# Mutating a minibinder against ribonuclease VapC

The target was the bacterial ribonuclease VapC: MLFDTDILIFIQRGHKKAAQIINDSPERFISVQTYMELLQDAQNKQQHTVILNFLEDFNFQILPLTENIGRHAANYVKAYSLSHNVRAGDAIIAATAVENNLTLITANNKHFKPIKELSLFVFKPET

The starting design was a 75-residue minibinder: HPPPTPKARIYLAQAEEVLKEAIKGGTLADYMLGFFAIQQNWDKVDAEGEPGNKPVLQQILDLYKELVRAFKASQ

The site on VapC was mostly helical. Ile11, Ala19, Ile22, Val50, Ile51, Phe54, Phe58 and Phe60 supplied its nonpolar surface, alongside polar residues such as Gln12, Lys16, Asn23, Gln46 and Asp57. The binder met it mainly with helix 2, using Leu28, Ala29, Tyr31, Met32, Leu33, Phe35, Phe36, Gln39 and Trp42, while helix 3 added Val68 and Phe71.

All structures and outcomes here were predicted by computer, not measured, and real binding may differ. Each step was made on the best design so far and compared with it.

## Step 1: Leucine 33 to lysine, lysine 72 to glutamine

After leucine 33 was changed to lysine and lysine 72 to glutamine, the binder was predicted to bind far more loosely. Leu33 had rested against target Gly14, Lys16 and Ala19. Lys33 found no lasting contact, perhaps because a positive charge suited the surroundings of target Lys16 poorly. The backbone of binder Ala29 also lost its hydrogen bond to target Asn23. Position 72, in helix 3, only grazed target Asp57 in either form. Neither mutation was kept.

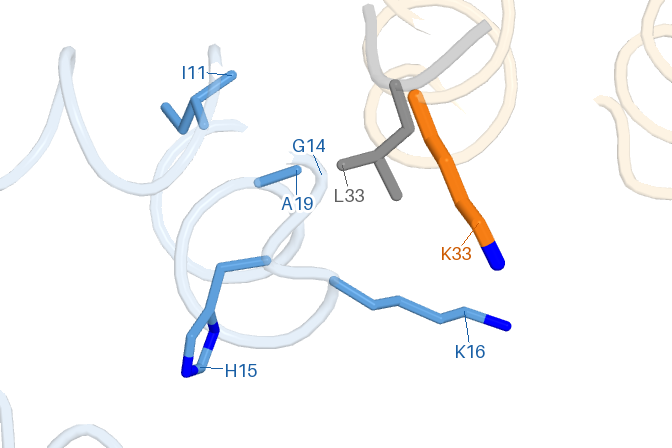
Leucine 33 to lysine, with the old side chain gray, the new one orange, and target residues including Gly14, Lys16 and Ala19 blue. Here and below, any dashes link polar atoms that lie close in one sampled model; the description keeps to bonds found in a majority of the models.

## Step 2: Methionine 32 to tryptophan

Taken alone, methionine 32 to tryptophan gave much weaker predicted binding and was dropped. Met32 had lain against target Ile22, Phe54, Phe58 and Phe60. Trp32 gave up Ile22 and Phe60 for Asn53 and Asp57, and binder Phe35 lost touch with target Asn53. The rigid ring probably could not fit where the flexible methionine had, and its new hydrogen bond to target Asp57 did not compensate.

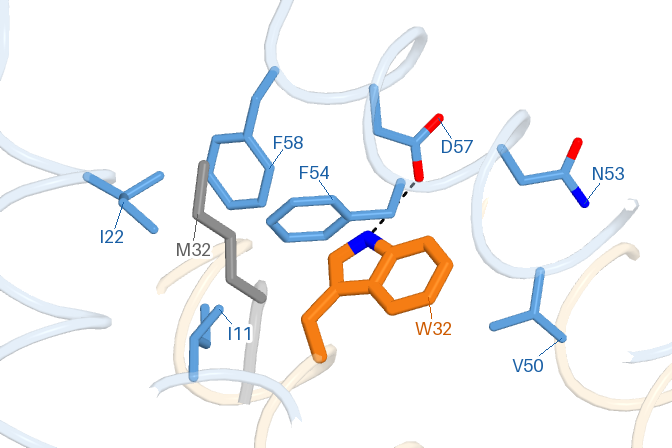
Methionine 32 to tryptophan, with target Ile22, Asn53, Phe54, Asp57 and Phe58.

## Step 3: Phenylalanine 36 to tryptophan

Carrying phenylalanine 36 to tryptophan, the binder was predicted to bind better than the starting design. Trp36 preserved the contacts with target Ile11, Gln12, Val50 and Phe54 and also reached Ile51. The larger ring likely filled this mostly nonpolar patch more completely. The variant became the best design so far, and Trp36 was carried forward.

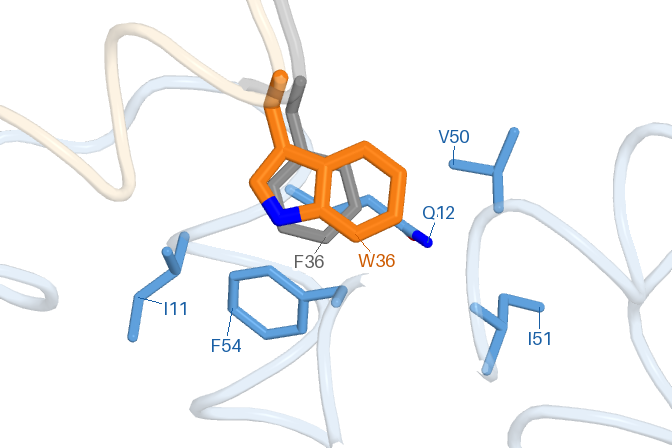
Phenylalanine 36 to tryptophan, with target Ile11, Gln12, Val50, Ile51 and Phe54.

## Step 4: Leucine 33 to glutamine, tryptophan 36 to methionine

In the prediction, the variant with leucine 33 to glutamine and tryptophan 36 to methionine seemed to bind far less strongly. It could not be placed reliably on the target, so its contacts were unknown. One mutation made a nonpolar contact residue polar and the other removed a broad ring; either could have contributed. Both were discarded.

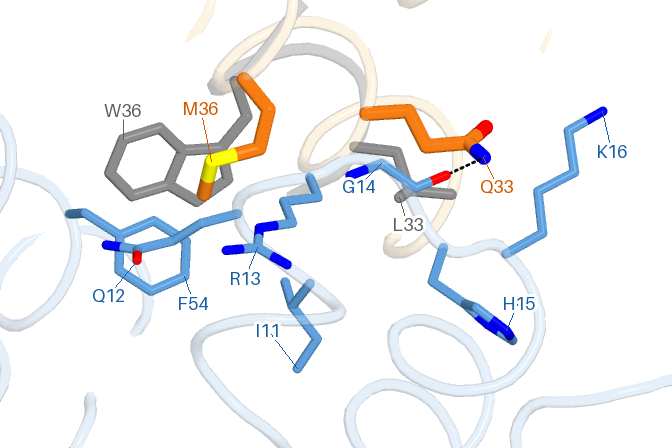
Tryptophan 36 to methionine and leucine 33 to glutamine, with target Ile11, Gln12, Gly14, Lys16 and Phe54.

## Step 5: Tyrosine 31 to methionine, leucine 33 to arginine

When tyrosine 31 to methionine and leucine 33 to arginine were put into the binder, predicted affinity fell. Met31 touched target Phe58 as the tyrosine had. Arg33 stayed against target Lys16 and Ala19 but lost Gly14, and its positive charge lay close to that of Lys16. Repulsion was a plausible cause, though the two mutations were not tested separately. Neither was retained.

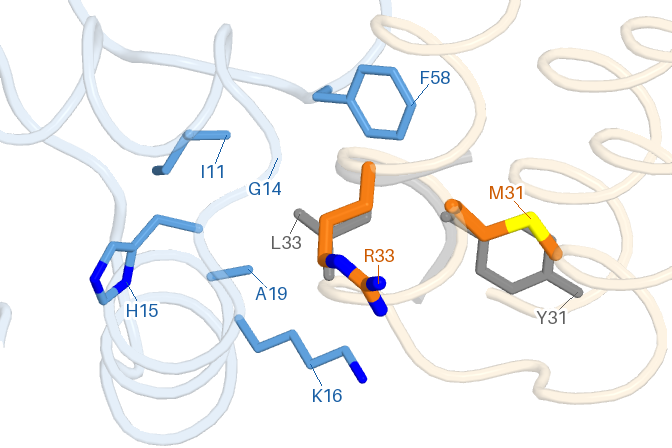
Leucine 33 to arginine and tyrosine 31 to methionine, with target Gly14, Lys16, Ala19 and Phe58.

## Step 6: Alanine 13 to lysine, tryptophan 36 to methionine

After alanine 13 to lysine and tryptophan 36 to methionine, the binder was expected to hold the target much more loosely. Position 13, in helix 1, had no stable contact before or after. Met36 reached only target Gln12 and Phe54, giving up Ile11, Val50 and Ile51. A hydrogen bond from binder Gln40 to the backbone of target Gln12 also disappeared. The pair was set aside.

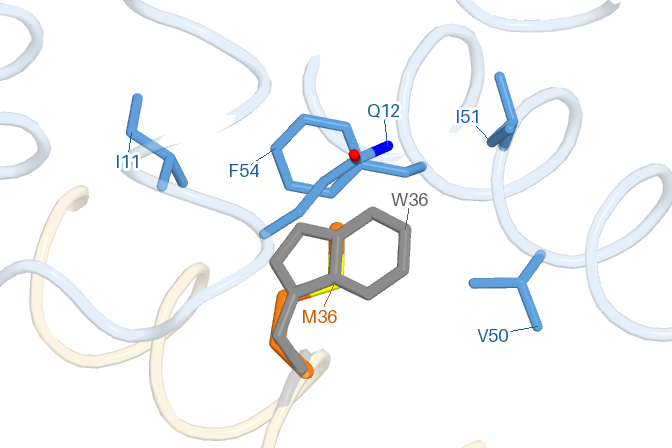
Tryptophan 36 to methionine, with target Ile11, Gln12, Val50, Ile51 and Phe54.

## Step 7: Tryptophan 36 to methionine, leucine 67 to methionine

Taken together, tryptophan 36 to methionine and leucine 67 to methionine left modelled binding far weaker, and neither was kept. Met36 held on to target Gln12, Val50 and Phe54 but again missed Ile11 and Ile51. In helix 3, position 67 lost only a glancing contact with target Phe58, so the missing ring was the likelier cause.

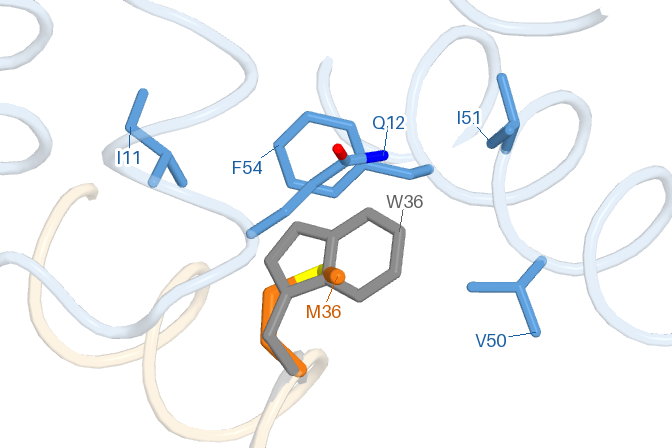
Tryptophan 36 to methionine, shown with target Ile11, Val50, Ile51 and Phe54.

## Step 8: Tryptophan 36 to threonine

Carrying tryptophan 36 to threonine, the binder was computed to bind far worse than the best design so far. Thr36 touched target Gln12 and Arg13 and hydrogen-bonded to the backbone of Ile11, but no longer reached Val50, Ile51 or Phe54. A polar bond apparently could not replace broad nonpolar packing, and Trp36 stayed.

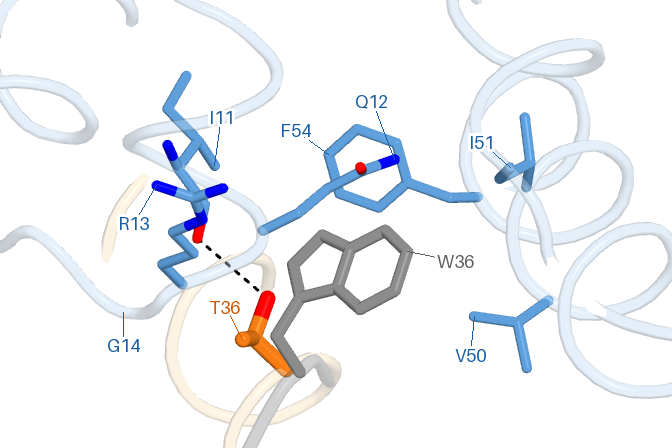
Tryptophan 36 to threonine, with target Ile11, Gln12, Arg13, Val50, Ile51 and Phe54.

## Step 9: Phenylalanine 35 to leucine

As modelled, the phenylalanine 35 to leucine variant seemed to bind much less strongly. In the best design so far, Phe35 spanned target Val50, Phe54 and Phe58, whereas Leu35 met only Phe58. Leucine is also hydrophobic, so its shorter reach and branched shape were the probable trouble. It was not adopted.

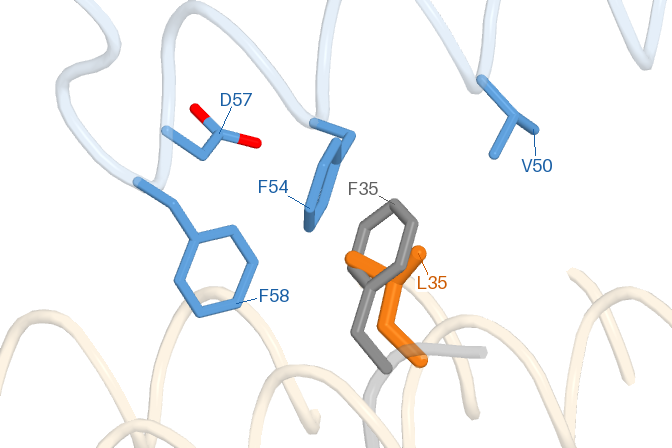
Phenylalanine 35 to leucine, with target Val50, Phe54 and Phe58.

## Step 10: Phenylalanine 35 to methionine

When phenylalanine 35 was mutated to methionine, computed affinity dropped. Met35 still reached target Val50, Phe54 and Phe58, which may explain why it cost less than leucine. A flexible chain presumably packed less well against the target's aromatic rings than another flat ring did. Phe35 remained.

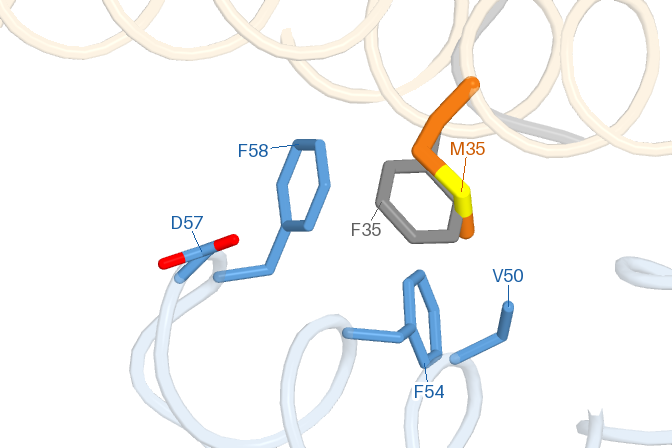
Phenylalanine 35 to methionine, with target Val50, Phe54 and Phe58.

## Step 11: Glutamine 40 to arginine, tyrosine 64 to phenylalanine

After glutamine 40 to arginine and tyrosine 64 to phenylalanine, the binder was predicted to bind more tightly. In helix 2, Arg40 hydrogen-bonded to the backbone of target Gln12, just as glutamine had. In helix 3, removing the hydroxyl of Tyr64 ended a hydrogen bond to target Asp57 and left Phe64 without a stable target contact. These contacts did not explain the gain, and neither mutation could be credited alone. Both were carried forward with Trp36 in the new best design so far.

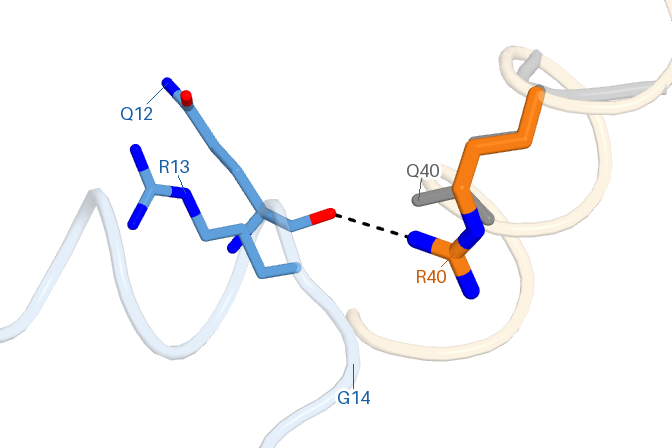
Glutamine 40 to arginine, with target Gln12, Arg13 and Gly14.

## Step 12: Leucine 33 to isoleucine, phenylalanine 35 to asparagine

Taken as a pair, leucine 33 to isoleucine and phenylalanine 35 to asparagine weakened predicted binding. Ile33 retained target Gly14 and Ala19 but lost Lys16. Small, polar Asn35 touched only target Phe58, where the ring had also covered Val50, Asn53 and Phe54. Packing thinned at both positions, and the pair was dropped.

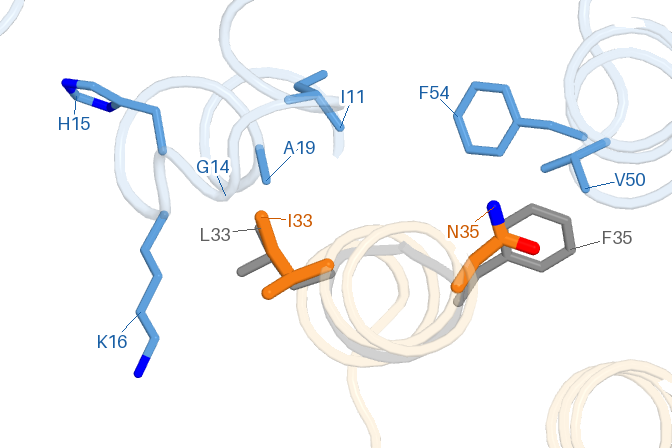
Leucine 33 to isoleucine and phenylalanine 35 to asparagine, with target Gly14, Lys16, Ala19, Val50 and Phe54.

## Step 13: Tryptophan 36 to glycine

Carrying tryptophan 36 to glycine, the binder was expected to bind far worse. Without a side chain, position 36 lost all its regular contacts, and binder Gln39 lost a hydrogen bond to target Gln46. Glycine may also have destabilized helix 2. The mutation was discarded.

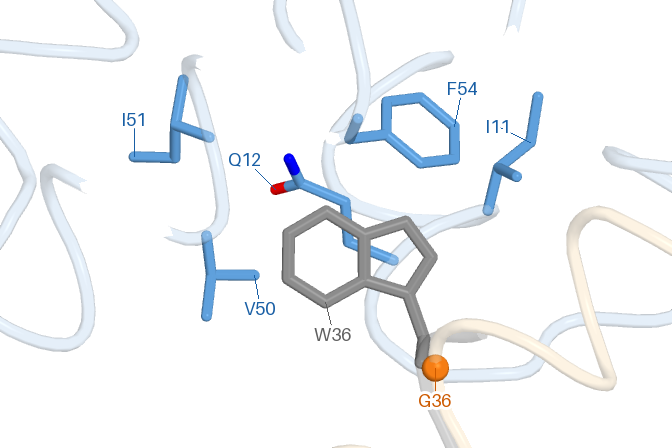
Tryptophan 36 to glycine, with target Ile11, Gln12, Val50, Ile51 and Phe54.

## Step 14: Arginine 9 to leucine, tryptophan 36 to tyrosine

The variant with arginine 9 to leucine and tryptophan 36 to tyrosine seemed, by prediction, to bind less strongly and was not kept. Position 9, in helix 1, did not engage the target in either form. Tyr36 made the same contacts as the original phenylalanine, missing target Ile51. Keeping an aromatic ring may have made this loss milder than those with methionine, threonine or glycine.

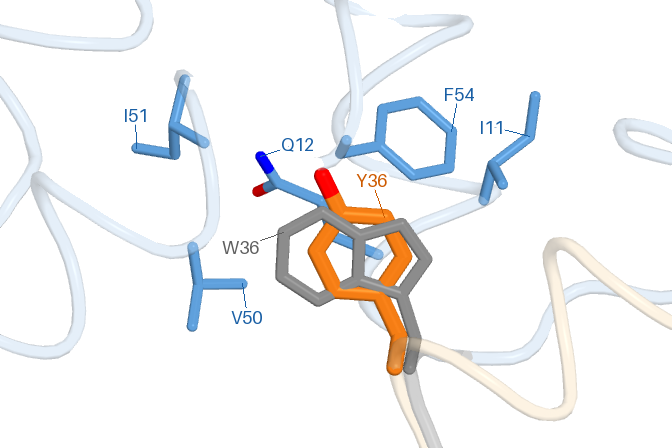
Tryptophan 36 to tyrosine, with target Ile11, Gln12, Val50, Ile51 and Phe54.

## Step 15: Tyrosine 31 to serine, arginine 40 to methionine

When tyrosine 31 to serine and arginine 40 to methionine were introduced, predicted affinity fell sharply, and no dependable bound arrangement emerged. Serine lacked the ring that had met target Phe58, and the methionine side chain could not donate a hydrogen bond to the backbone of target Gln12. Either loss might have mattered, and both mutations were set aside.

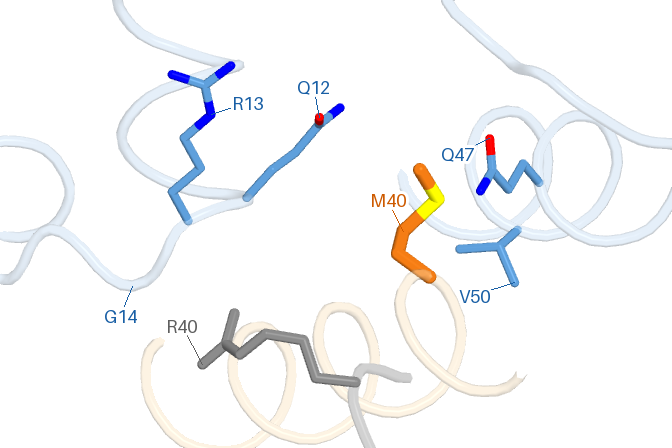
Arginine 40 to methionine, overlaid on the earlier design's pose, with target Gln12, Arg13 and Gly14.

## Step 16: Leucine 28 to tyrosine, arginine 40 to serine

After leucine 28 to tyrosine and arginine 40 to serine, modelled binding was looser. Tyr28 kept the contacts with target Ile22, Arg28 and Phe58, and added hydrogen bonds to Arg28, to the backbone of Phe58 and, through its own backbone, to Asn23. Binder Met32 also reached target Ala19. The short Ser40, however, lost the bond to target Gln12. That loss may have outweighed the gains, or tyrosine may have carried its own cost. Neither was retained.

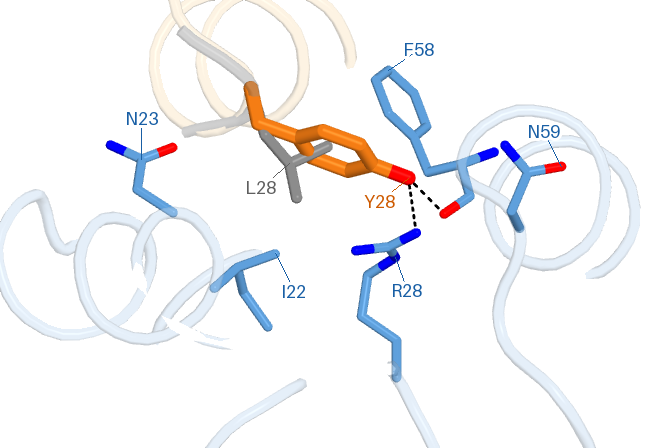
Leucine 28 to tyrosine, with target Ile22, Asn23, Arg28 and Phe58.

## Step 17: Tryptophan 36 to methionine, tryptophan 42 to arginine

Taken together, tryptophan 36 to methionine and tryptophan 42 to arginine made computed binding far weaker. Met36 met only target Gln12 and Phe54, and Arg42 gave up the contact with target Gln46. Binder Phe35 also lost target Val50, and binder Gln39 lost its hydrogen bond to target Gln46, suggesting that this stretch of helix 2 sat less snugly. The variant was dropped.

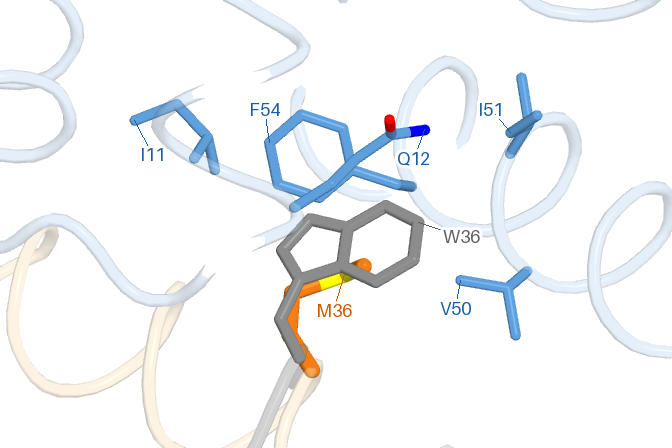
Tryptophan 36 to methionine, drawn with target Ile11, Gln12, Val50, Ile51 and Phe54.

## Step 18: Methionine 32 to arginine, lysine 72 to asparagine

Carrying methionine 32 to arginine and lysine 72 to asparagine, the binder was predicted to bind far worse, and its placement was too uncertain to show contacts. Binder Lys72 had only brushed target Asp57, so the likelier problem was a charge facing nonpolar target Ile22, Phe54, Phe58 and Phe60. Neither mutation was kept.

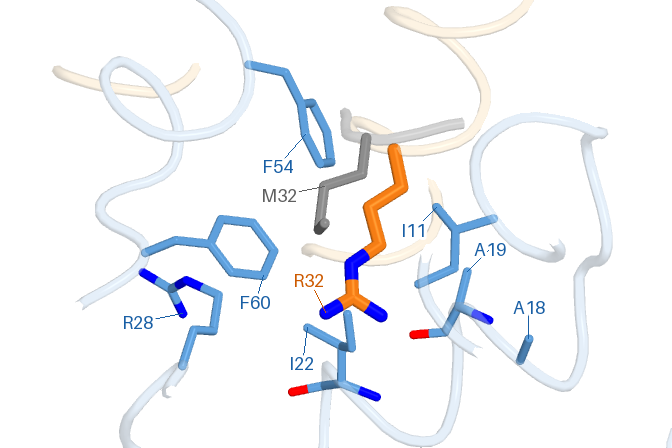
Methionine 32 to arginine, overlaid on the earlier design's pose, with target Ile22, Arg28, Phe54 and Phe60.

## Step 19: Phenylalanine 35 to aspartate

In the prediction, the phenylalanine 35 to aspartate variant seemed to bind far less strongly and had no reliable position on the target. The ring had covered target Val50, Asn53, Phe54 and Phe58. A short, charged side chain would probably be costly to bury on that largely nonpolar surface. Phe35 stayed.

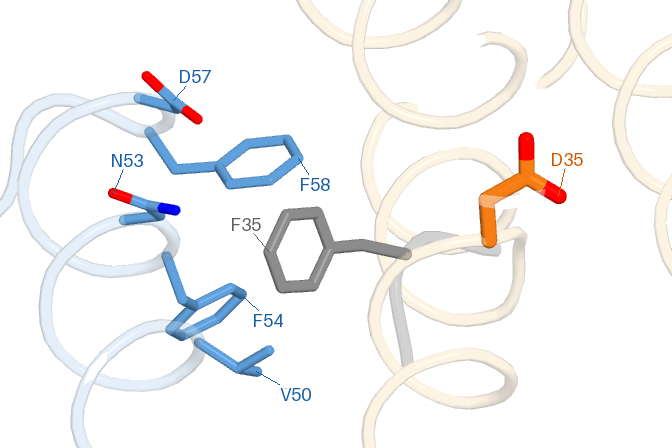
Phenylalanine 35 to aspartate, overlaid on the earlier design's pose, with target Val50, Asn53, Phe54, Asp57 and Phe58.

## The resulting design and what VapC wants

The best design overall came from step 11: HPPPTPKARIYLAQAEEVLKEAIKGGTLADYMLGFWAIQRNWDKVDAEGEPGNKPVLQQILDLFKELVRAFKASQ

It combined phenylalanine 36 to tryptophan, glutamine 40 to arginine and tyrosine 64 to phenylalanine. It was predicted to bind far better than the start, with a confidently modelled interface.

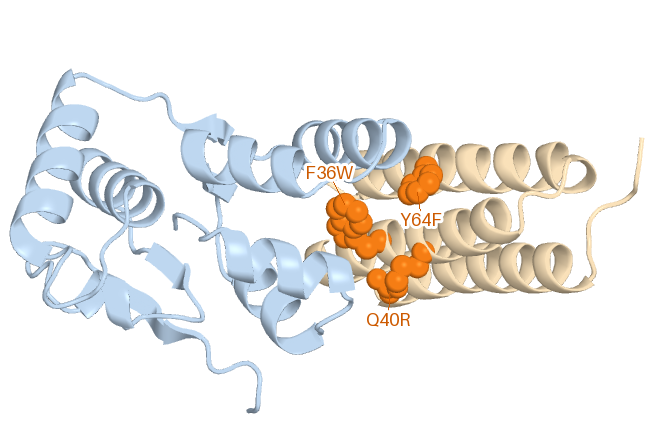
The whole final complex, with the target pale blue, the binder pale orange and the side chains that differ from the start as orange spheres.

The predictions favored a helix with large nonpolar side chains at binder positions 32, 35 and 36, all meeting target Phe54. Position 36 did best with tryptophan, the only residue tried there that reached target Ile51. Position 35 preferred the flat ring of phenylalanine, and position 32 a flexible methionine that reached target Ile22 and Phe60.

Around this core, the favored binder had Leu33 beside target Lys16, and Leu28, Tyr31 and Phe71 against target Phe58. Its Gln39 and Trp42 met target Gln46, and Arg40, a long hydrogen-bond donor, reached the backbone of target Gln12. These preferences were less certain, because the positions were changed only in paired mutations or not at all.

The predictions argued against small or non-aromatic residues at binder positions 35 and 36 and a bulky ring at 32, and more tentatively against positive charge at 32 or 33. New hydrogen bonds did not make up for lost nonpolar packing in the core.